# An antibody Fv against an archaeal DUF5678 protein

The target is a DUF5678 domain-containing protein from a Candidatus Pacearchaeota archaeon.

Target sequence: MSSQNLQLSNEISEFEEDSKWFYENVSLLRKKNFIGKFVAIKNKEVIASGVDFNMVVKEVESKGRNPAYIVIEYVYPEGTIILF

Starting Fv, numbered sequentially along each chain: VH: QVQLVESGGGVVRPGRSLRLSCAASGFTFSTYAMNWVRQAPGKGLEWVAYIGHDGDDKYYRDSVKGRFTISRDDSKNTLYLQMNSLRTEDTAVYYCARESLGVSSSSDGSDEASVWGLGTTVTVSS VL: DIVMTQSPLSLSVTPGEPASISCRSSQSLLDSDGLNFLDWYLQKPGHSPQLLIYLGSNRASGVPDRFSGSGSGTEYTLKISRVEAEDVGVYYCMQDFQLPYTFGQGTKLEIK

Predicted starting complex, target first:
Amino acid sequence: MSSQNLQLSNEISEFEEDSKWFYENVSLLRKKNFIGKFVAIKNKEVIASGVDFNMVVKEVESKGRNPAYIVIEYVYPEGTIILF
Amino acid sequence: QVQLVESGGGVVRPGRSLRLSCAASGFTFSTYAMNWVRQAPGKGLEWVAYIGHDGDDKYYRDSVKGRFTISRDDSKNTLYLQMNSLRTEDTAVYYCARESLGVSSSSDGSDEASVWGLGTTVTVSS
Amino acid sequence: DIVMTQSPLSLSVTPGEPASISCRSSQSLLDSDGLNFLDWYLQKPGHSPQLLIYLGSNRASGVPDRFSGSGSGTEYTLKISRVEAEDVGVYYCMQDFQLPYTFGQGTKLEIK
């Protein structure tokens, strides 16, 4: 397996685990004053947050991370209806 | 490794001031709410103050409002407690504590639980 | 403020036997999502408090499975299935449902 393929496979798996962590913990994030903010999640930790998506992306980049592989989610108020 | 280290305690007379510091390492300090909790000699735990992760939300127990100020400097990974007009009833070990953000249901080797420092002792006596 | 009441305030237990500590809150700690904002801490002699149980029933990382938490709303219980010498210390319940956060009075556990 090439070095690039192994790294991509690991990053996808970590992304999926962090996405699961976000949805399992969104109620706690609301209680911890993240409502109305974007949160960047890596290794089951909030590594950046803020009201401006682009600023959160810049903070992720400043930590040496590629934002394409970082879970960045918006924390909606409880009871928000999201139509698909 | 997650670590919190308090400093700045000491022995002072009533009416004087102290500034406590809490140095944080091993985690993203800027995204965690932080607390000060104290314990008087031979007594239980007592929450003192809270500061939100963005630094705007500050809350205090009634007995310290107007005398104590919680603050944070995310560029230095440091939490502070400015304690003015100290009273003998403020005598305690002061702990800084990180709030948890959430947890996984499975073991993953990370600790999202509340983390406490070792404490710093403040003695206010006449 | 939410008042947290522990019982008993002191326990003396023979090693290998179970122990149970209760905690009652003056109002519900159950949020609209069904989470119980109740933690249990152990403070061993000469140490800072360490988290044992969070959200009523979840063991913190590294806590032995002989510790369990249960309860909901206003009534919570910490159980130790087989007490060991290392379990000596003071146990506190704490609510982080709303500020100001409050602790129970503590339960001192000793070995007979």

Every structure and binding outcome described here is a computational prediction, not a measurement.

## The VH loops and their VL neighbours

The first design changes VH threonine 28 to aspartate, VH serine 104 to threonine and VL aspartate 96 to isoleucine. Thr28 hydrogen-bonds to target Glu45 through backbone and side chain and rests against Ile47. Ser104 grazes target Trp21 and Lys44, and Asp96 grazes target Lys32.

These edits are expected to weaken the complex, and no reliable binding geometry emerges. A carboxylate beside target Glu45 may be a poor substitute for a hydroxyl, although the other edits could share the blame.

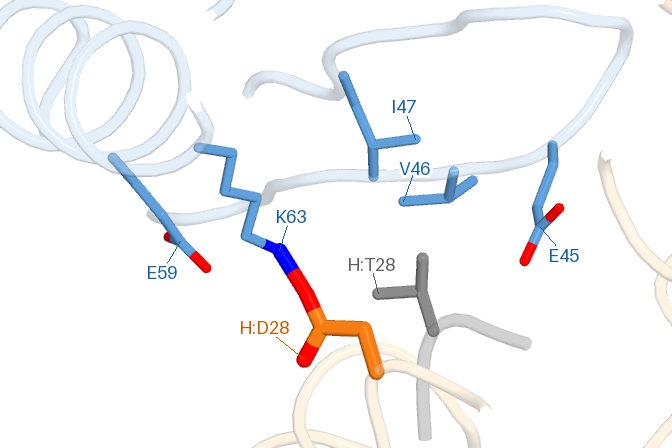
VH threonine 28 to aspartate near target Glu45, Val46 and Ile47, with the old side chain gray, the new one orange and target residues blue. The close-ups each come from a single predicted structure, whose polar contacts are dashed; the description keeps to bonds found in a majority of the models.

The next design changes VH threonine 28 to lysine, again beside target Glu45, and VL phenylalanine 37 to arginine. Phe37 lies against target Leu28 and Lys31.

The substitutions greatly reduce predicted affinity, leaving the Fv without a dependable placement. Lysine could in principle pair with glutamate, but losing the threonine's fit, the aromatic packing or both probably costs more.

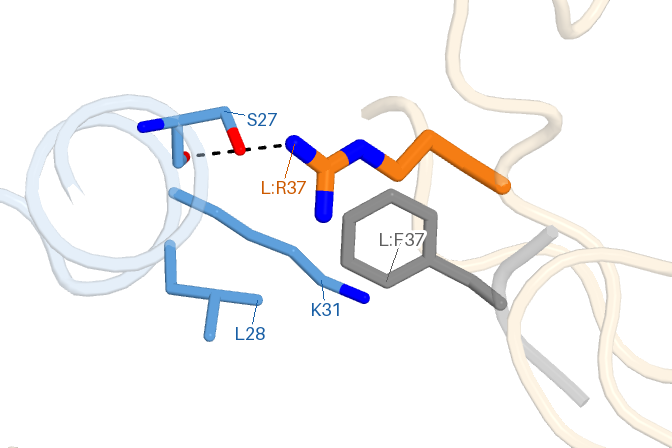
VL phenylalanine 37 to arginine, with target Ser27, Leu28 and Lys31.

In CDR-H3, VH serine 104 to lysine accompanies VH glutamate 112 to arginine. Ser104 only skims the target, and Glu112 has no lasting contact with it.

The computed verdict is a roughly equivalent binder, so the starting design remains the running best. Lys104 brushes target Trp21 and Asn25, Arg112 brushes target Trp21 and Lys44, and VH Leu101 gains packing against target Lys32. The new charges seem too loosely engaged to matter.

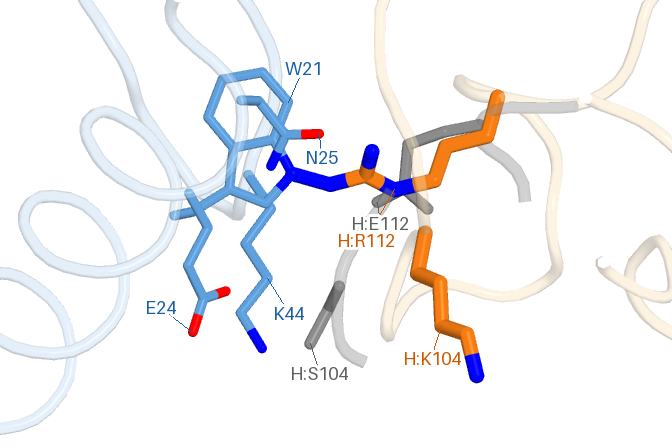
VH glutamate 112 to arginine and serine 104 to lysine, with target Trp21, Asn25 and Lys44.

In CDR-H2, VH histidine 53 to isoleucine joins VH aspartate 57 to proline. His53 hydrogen-bonds to the backbone of target Asn33 and leans on Phe34 and Lys37. Asp57 also hydrogen-bonds to that asparagine.

This design is predicted to bind less strongly than the running best, and its position is uncertain. Neither new side chain can hydrogen-bond, and proline may also distort the loop.

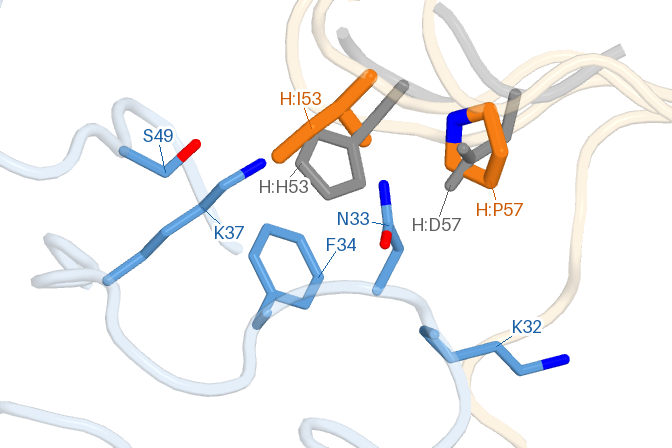
VH histidine 53 to isoleucine and aspartate 57 to proline, with target Asn33, Phe34 and Lys37.

## The target's helix, loop and strand

VL leucine 55 to isoleucine comes with VL phenylalanine 97 to glutamate. Both face a target helix, where Leu55 touches Leu28 and the backbone of Phe97 hydrogen-bonds to Lys31.

The pair is expected to strengthen the complex, and both edits are carried forward. Ile55 keeps the hydrophobic contact, while Glu97 finds no steady partner. VH Leu101 gains target Lys32, and VH Thr31 loses target Ile47. An acid may suit this lysine-rich helix, but the contacts do not clearly explain the gain.

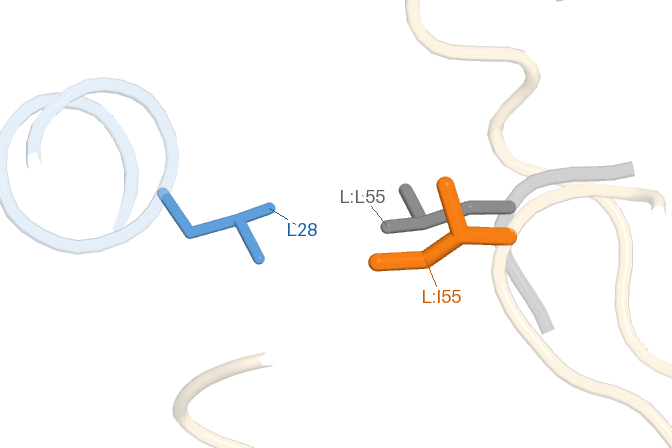
VL leucine 55 to isoleucine, with target Leu28.

The following design changes VH threonine 31 to isoleucine and VH glycine 102 to methionine. Thr31 sits against Val46 in a target strand and hydrogen-bonds to its backbone. Gly102 lightly meets target Trp21, Asn25 and Leu28.

These substitutions sharply reduce modelled affinity, and no trustworthy arrangement results. Isoleucine lacks the hydroxyl that reaches the strand, and methionine may crowd a site where glycine needs little room.

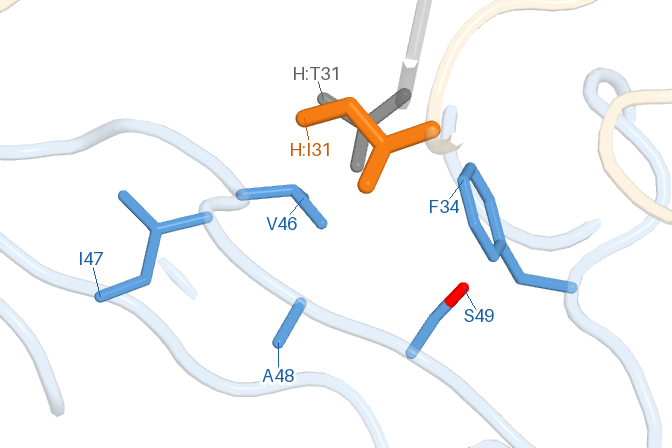
VH threonine 31 to isoleucine, with target Phe34, Val46, Ile47 and Ala48.

VH histidine 53 to valine and VH aspartate 57 to leucine again replace the hydrogen-bonding partners of target Asn33. His53 also touches target Phe34.

The predicted verdict is a severely impaired binder with no settled orientation. As with isoleucine and proline, nonpolar side chains appear unable to satisfy this target loop, though the two positions cannot be judged separately.

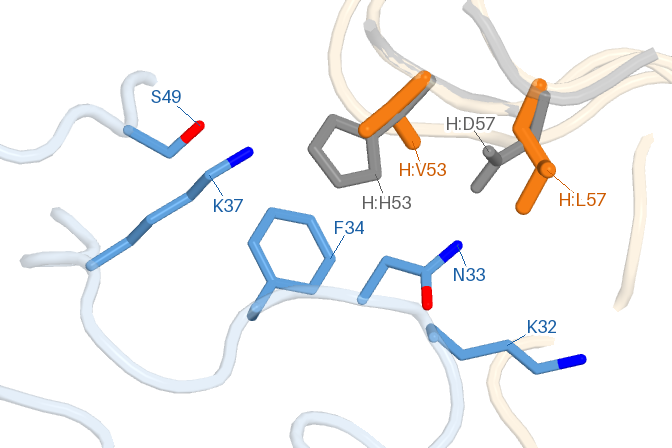
VH histidine 53 to valine and aspartate 57 to leucine, laid onto the earlier design's pose, with target Asn33, Phe34 and Lys37.

VH threonine 31 to serine is combined with VH aspartate 57 to phenylalanine. The old residues hydrogen-bond to target Val46 and Asn33, respectively.

The design is computed to bind far less strongly than the running best, and its contacts cannot be assigned. Serine keeps a hydroxyl, whereas phenylalanine puts a bulky ring in place of a hydrogen-bond acceptor, making position 57 the likelier cause.

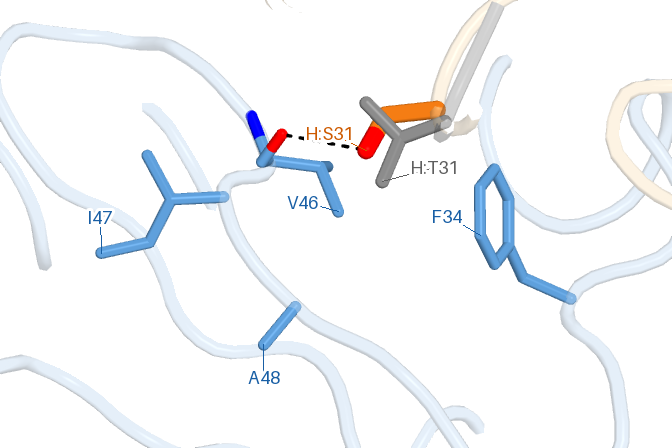
VH threonine 31 to serine, with target Phe34, Val46, Ile47 and Ala48.

VH threonine 28 to lysine returns, now with VL aspartate 31 to glutamate. Thr28 engages target Glu45 and Ile47, while Asp31 forms a salt bridge with target Lys31.

The edits are expected to weaken the complex greatly, and no reliable structure emerges. Every design replacing Thr28 has fared poorly, with either charge, which suggests that its small, neutral side chain matters. The longer glutamate may also misalign the salt bridge.

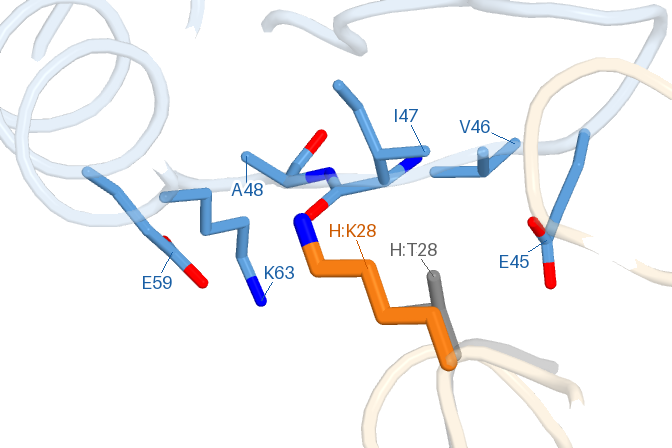
VH threonine 28 to lysine, laid onto the earlier design's pose, with target Glu45, Val46 and Ile47.

## In and around CDR-H3

This design changes VH threonine 31 to arginine, glutamate 99 to aspartate and serine 104 to glycine. Thr31 bonds to the backbone of target Val46, Glu99 forms a salt bridge with target Lys32, and Ser104 makes only glancing contacts.

The substitutions greatly reduce predicted affinity and leave the binding mode unresolved. Arginine may be too large beside the strand, aspartate too short for the bridge, or glycine too flexible for the loop.

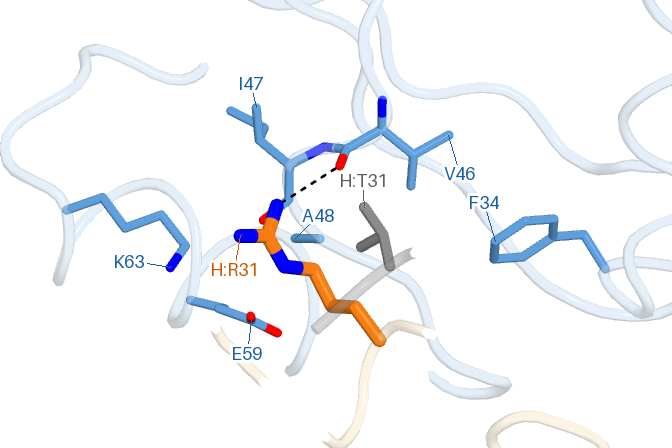
VH threonine 31 to arginine, with target Phe34, Val46, Ile47 and Glu59.

VH alanine 33 to asparagine and VH glutamate 112 to phenylalanine alter residues that have no persistent target contact.

The computed verdict is a much improved binder, which becomes the running best. VH Asn33 hydrogen-bonds to the backbone of target Lys32, and Phe112 settles against target Trp21 and Lys44. VH Leu101 reaches target Leu29, VL Asp33 forms a salt bridge with target Arg30, and VL Leu35 meets target Ser27, while VH Tyr32 leaves target Glu45. A phenyl ring plausibly covers the tryptophan and the lysine's hydrocarbon stem better than glutamate or arginine does, but the new hydrogen bond may share the credit.

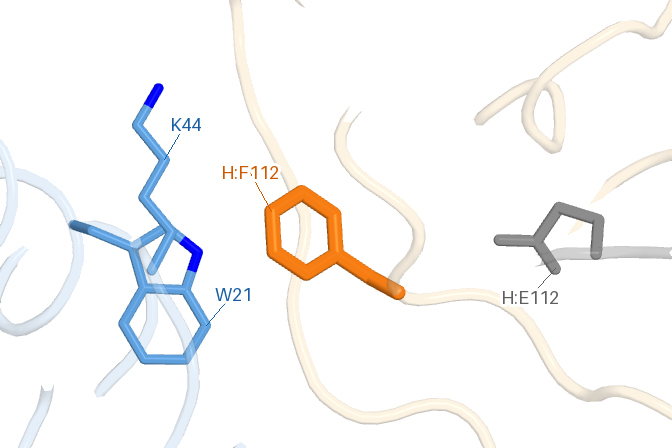
VH glutamate 112 to phenylalanine, with the old binder laid onto the new pose, beside target Trp21 and Lys44.

Next come VH serine 100 to threonine, valine 103 to threonine and alanine 113 to glycine. Ser100 grazes target Lys32, the Val103 backbone hydrogen-bonds to target Trp21 and Asn25, and Ala113 has no regular target partner.

The design is predicted to bind more strongly than the running best, and all three edits are kept. Thr103 preserves valine's branched shape and backbone bonds while adding a hydrogen bond to target Asn25. Thr100 brushes target Leu28 and Lys32, and Gly113 remains unengaged. The added bond could help, but so could a change in loop conformation.

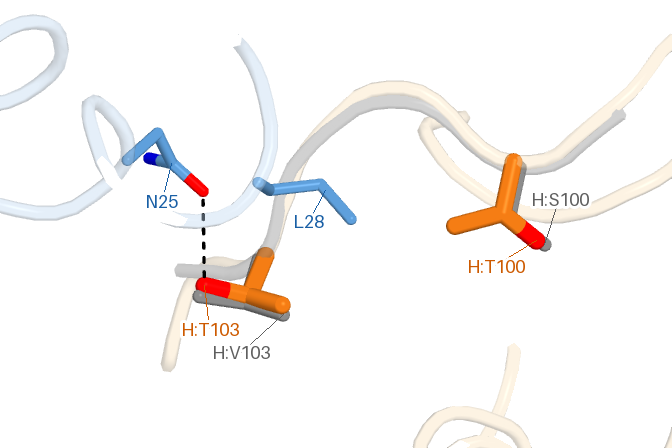
VH valine 103 to threonine and serine 100 to threonine, with target Asn25 and Leu28.

VH threonine 31 to serine now accompanies VH threonine 103 to alanine. Thr31 bonds to target Val46 and also touches Ala48, while Thr103 bonds to target Trp21 and Asn25.

The substitutions are about neutral for modelled affinity and are not kept. Ser31 retains its bond and packing with target Val46 but loses Ala48. Ala103 keeps only a backbone bond to target Asn25. A small hydroxyl residue thus seems sufficient at VH 31, while the hydroxyl at VH 103 appears dispensable.

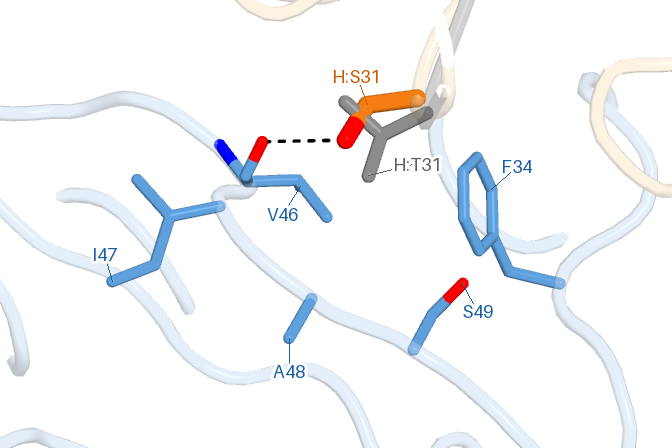
VH threonine 31 to serine, with target Phe34, Val46, Ala48 and Ser49.

## The VL loops and nearby charges

VH asparagine 33 to tryptophan is paired with VL aspartate 33 to tyrosine. The asparagine bonds to the backbone of target Lys32. The aspartate forms a salt bridge with target Arg30 and lies against Ser27 and the like-charged Glu78.

These edits are expected to weaken the complex greatly. Trp33 keeps the backbone bond and presses against target Lys32 and Asn33, but VH Thr31, His53 and Leu101 lose target Ala48, Lys37 and Phe34, respectively. VH Tyr32 regains target Glu45. VL Tyr33 keeps its packing but forfeits the salt bridge. That loss, displacement of neighbours by the large rings, or both may be responsible.

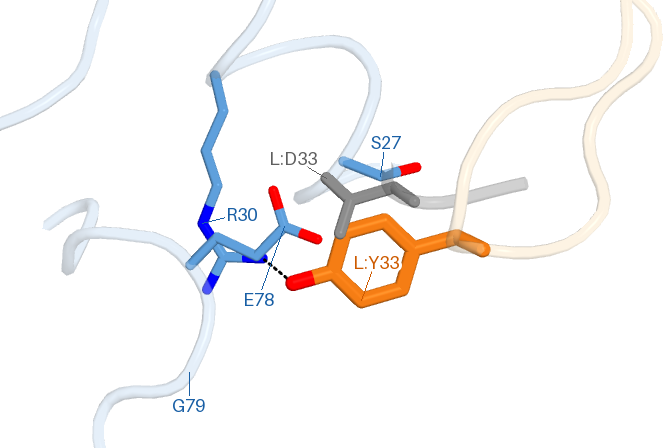
VL aspartate 33 to tyrosine, with target Ser27, Arg30 and Glu78.

Another design changes VH serine 110 to asparagine and VL glutamate 97 to aspartate. Ser110 skims target Lys44. Glu97 by now holds target Lys31 through a backbone hydrogen bond and a salt bridge.

The predicted verdict is an essentially equivalent binder, and the running best stands. Asp97 preserves both interactions, Asn110 brushes target Asn43 and Lys44, and VL Asp33 loses its packing against target Glu78. The flexible target Lys31 apparently accommodates either acid.

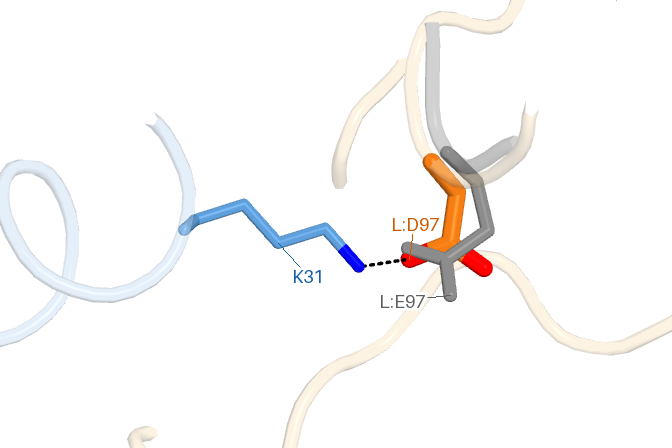
VL glutamate 97 to aspartate, with target Lys31.

VH threonine 103 to asparagine comes with VL serine 32 to phenylalanine. Thr103 hydrogen-bonds to target Trp21 and Asn25, and Ser32 to target Glu78.

This design is computed to bind less strongly than the running best. Asn103 merely grazes the former partners, and Phe32 trades the hydrogen bond for packing against target Glu78 and Gly79. Although VH Tyr32 regains target Glu45, VH Leu101, Asp108 and Phe112 lose target Leu29, Lys44 and Trp21, respectively. This suggests a general loosening of CDR-H3, to which either edit could contribute.

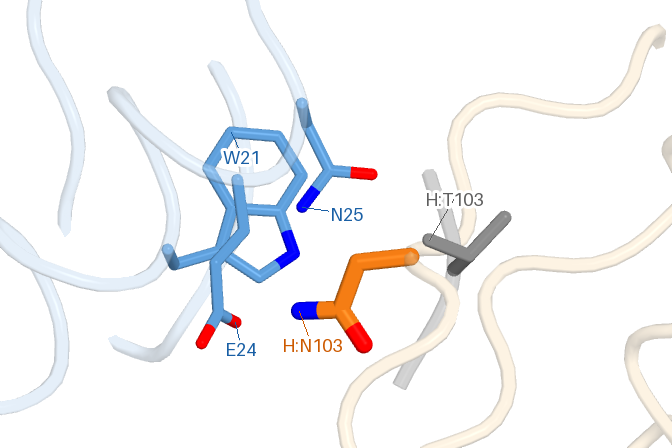
VH threonine 103 to asparagine, with target Trp21, Glu24 and Asn25.

## The interface as a whole

The best design overall is the twelfth, predicted to bind far better than the start and with a confidently modelled interface. It carries VH Asn33, Thr100, Thr103, Phe112 and Gly113, with VL Ile55 and Glu97.

Final sequence: VH: QVQLVESGGGVVRPGRSLRLSCAASGFTFSTYNMNWVRQAPGKGLEWVAYIGHDGDDKYYRDSVKGRFTISRDDSKNTLYLQMNSLRTEDTAVYYCARETLGTSSSSDGSDFGSVWGLGTTVTVSS VL: DIVMTQSPLSLSVTPGEPASISCRSSQSLLDSDGLNFLDWYLQKPGHSPQLLIYIGSNRASGVPDRFSGSGSGTEYTLKISRVEAEDVGVYYCMQDEQLPYTFGQGTKLEIK

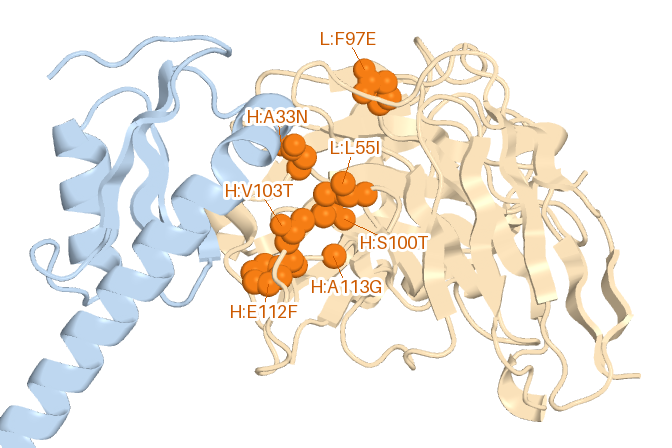
The final complex, with the target pale blue, the binder pale orange and side chains that differ from the start as orange spheres.

The predictions favor polar side chains along the target's strand and loop. Threonine suits VH 28, facing target Glu45, and threonine or serine suits VH 31, facing target Val46. VH Asn33, His53 and Asp57 supply hydrogen bonds around target Lys32 and Asn33. At VH 103, valine, threonine and alanine all preserve the backbone bond to target Asn25.

They also favor acids opposite the target's basic residues: VH Asp54 for Lys37, VH Glu99 and VL Asp96 for Lys32, VH Asp108 for Lys44, VL Asp33 for Arg30, and either acid at VL 97 for Lys31. Hydrophobic side chains belong at VH 101, among target Leu29, Phe34 and Val46; at VH 112, where phenylalanine meets target Trp21; and at VL 35, 37 and 55, around target Leu28.

Because every design combines edits, the cautions are inferences. The predictions favor avoiding charge at VH 28 and VL 37, nonpolar replacements at VH 53 and 57, larger residues at VH 31, asparagine at VH 103, and bulky rings in place of the compact polar residues at VH 33, VL 32 and VL 33.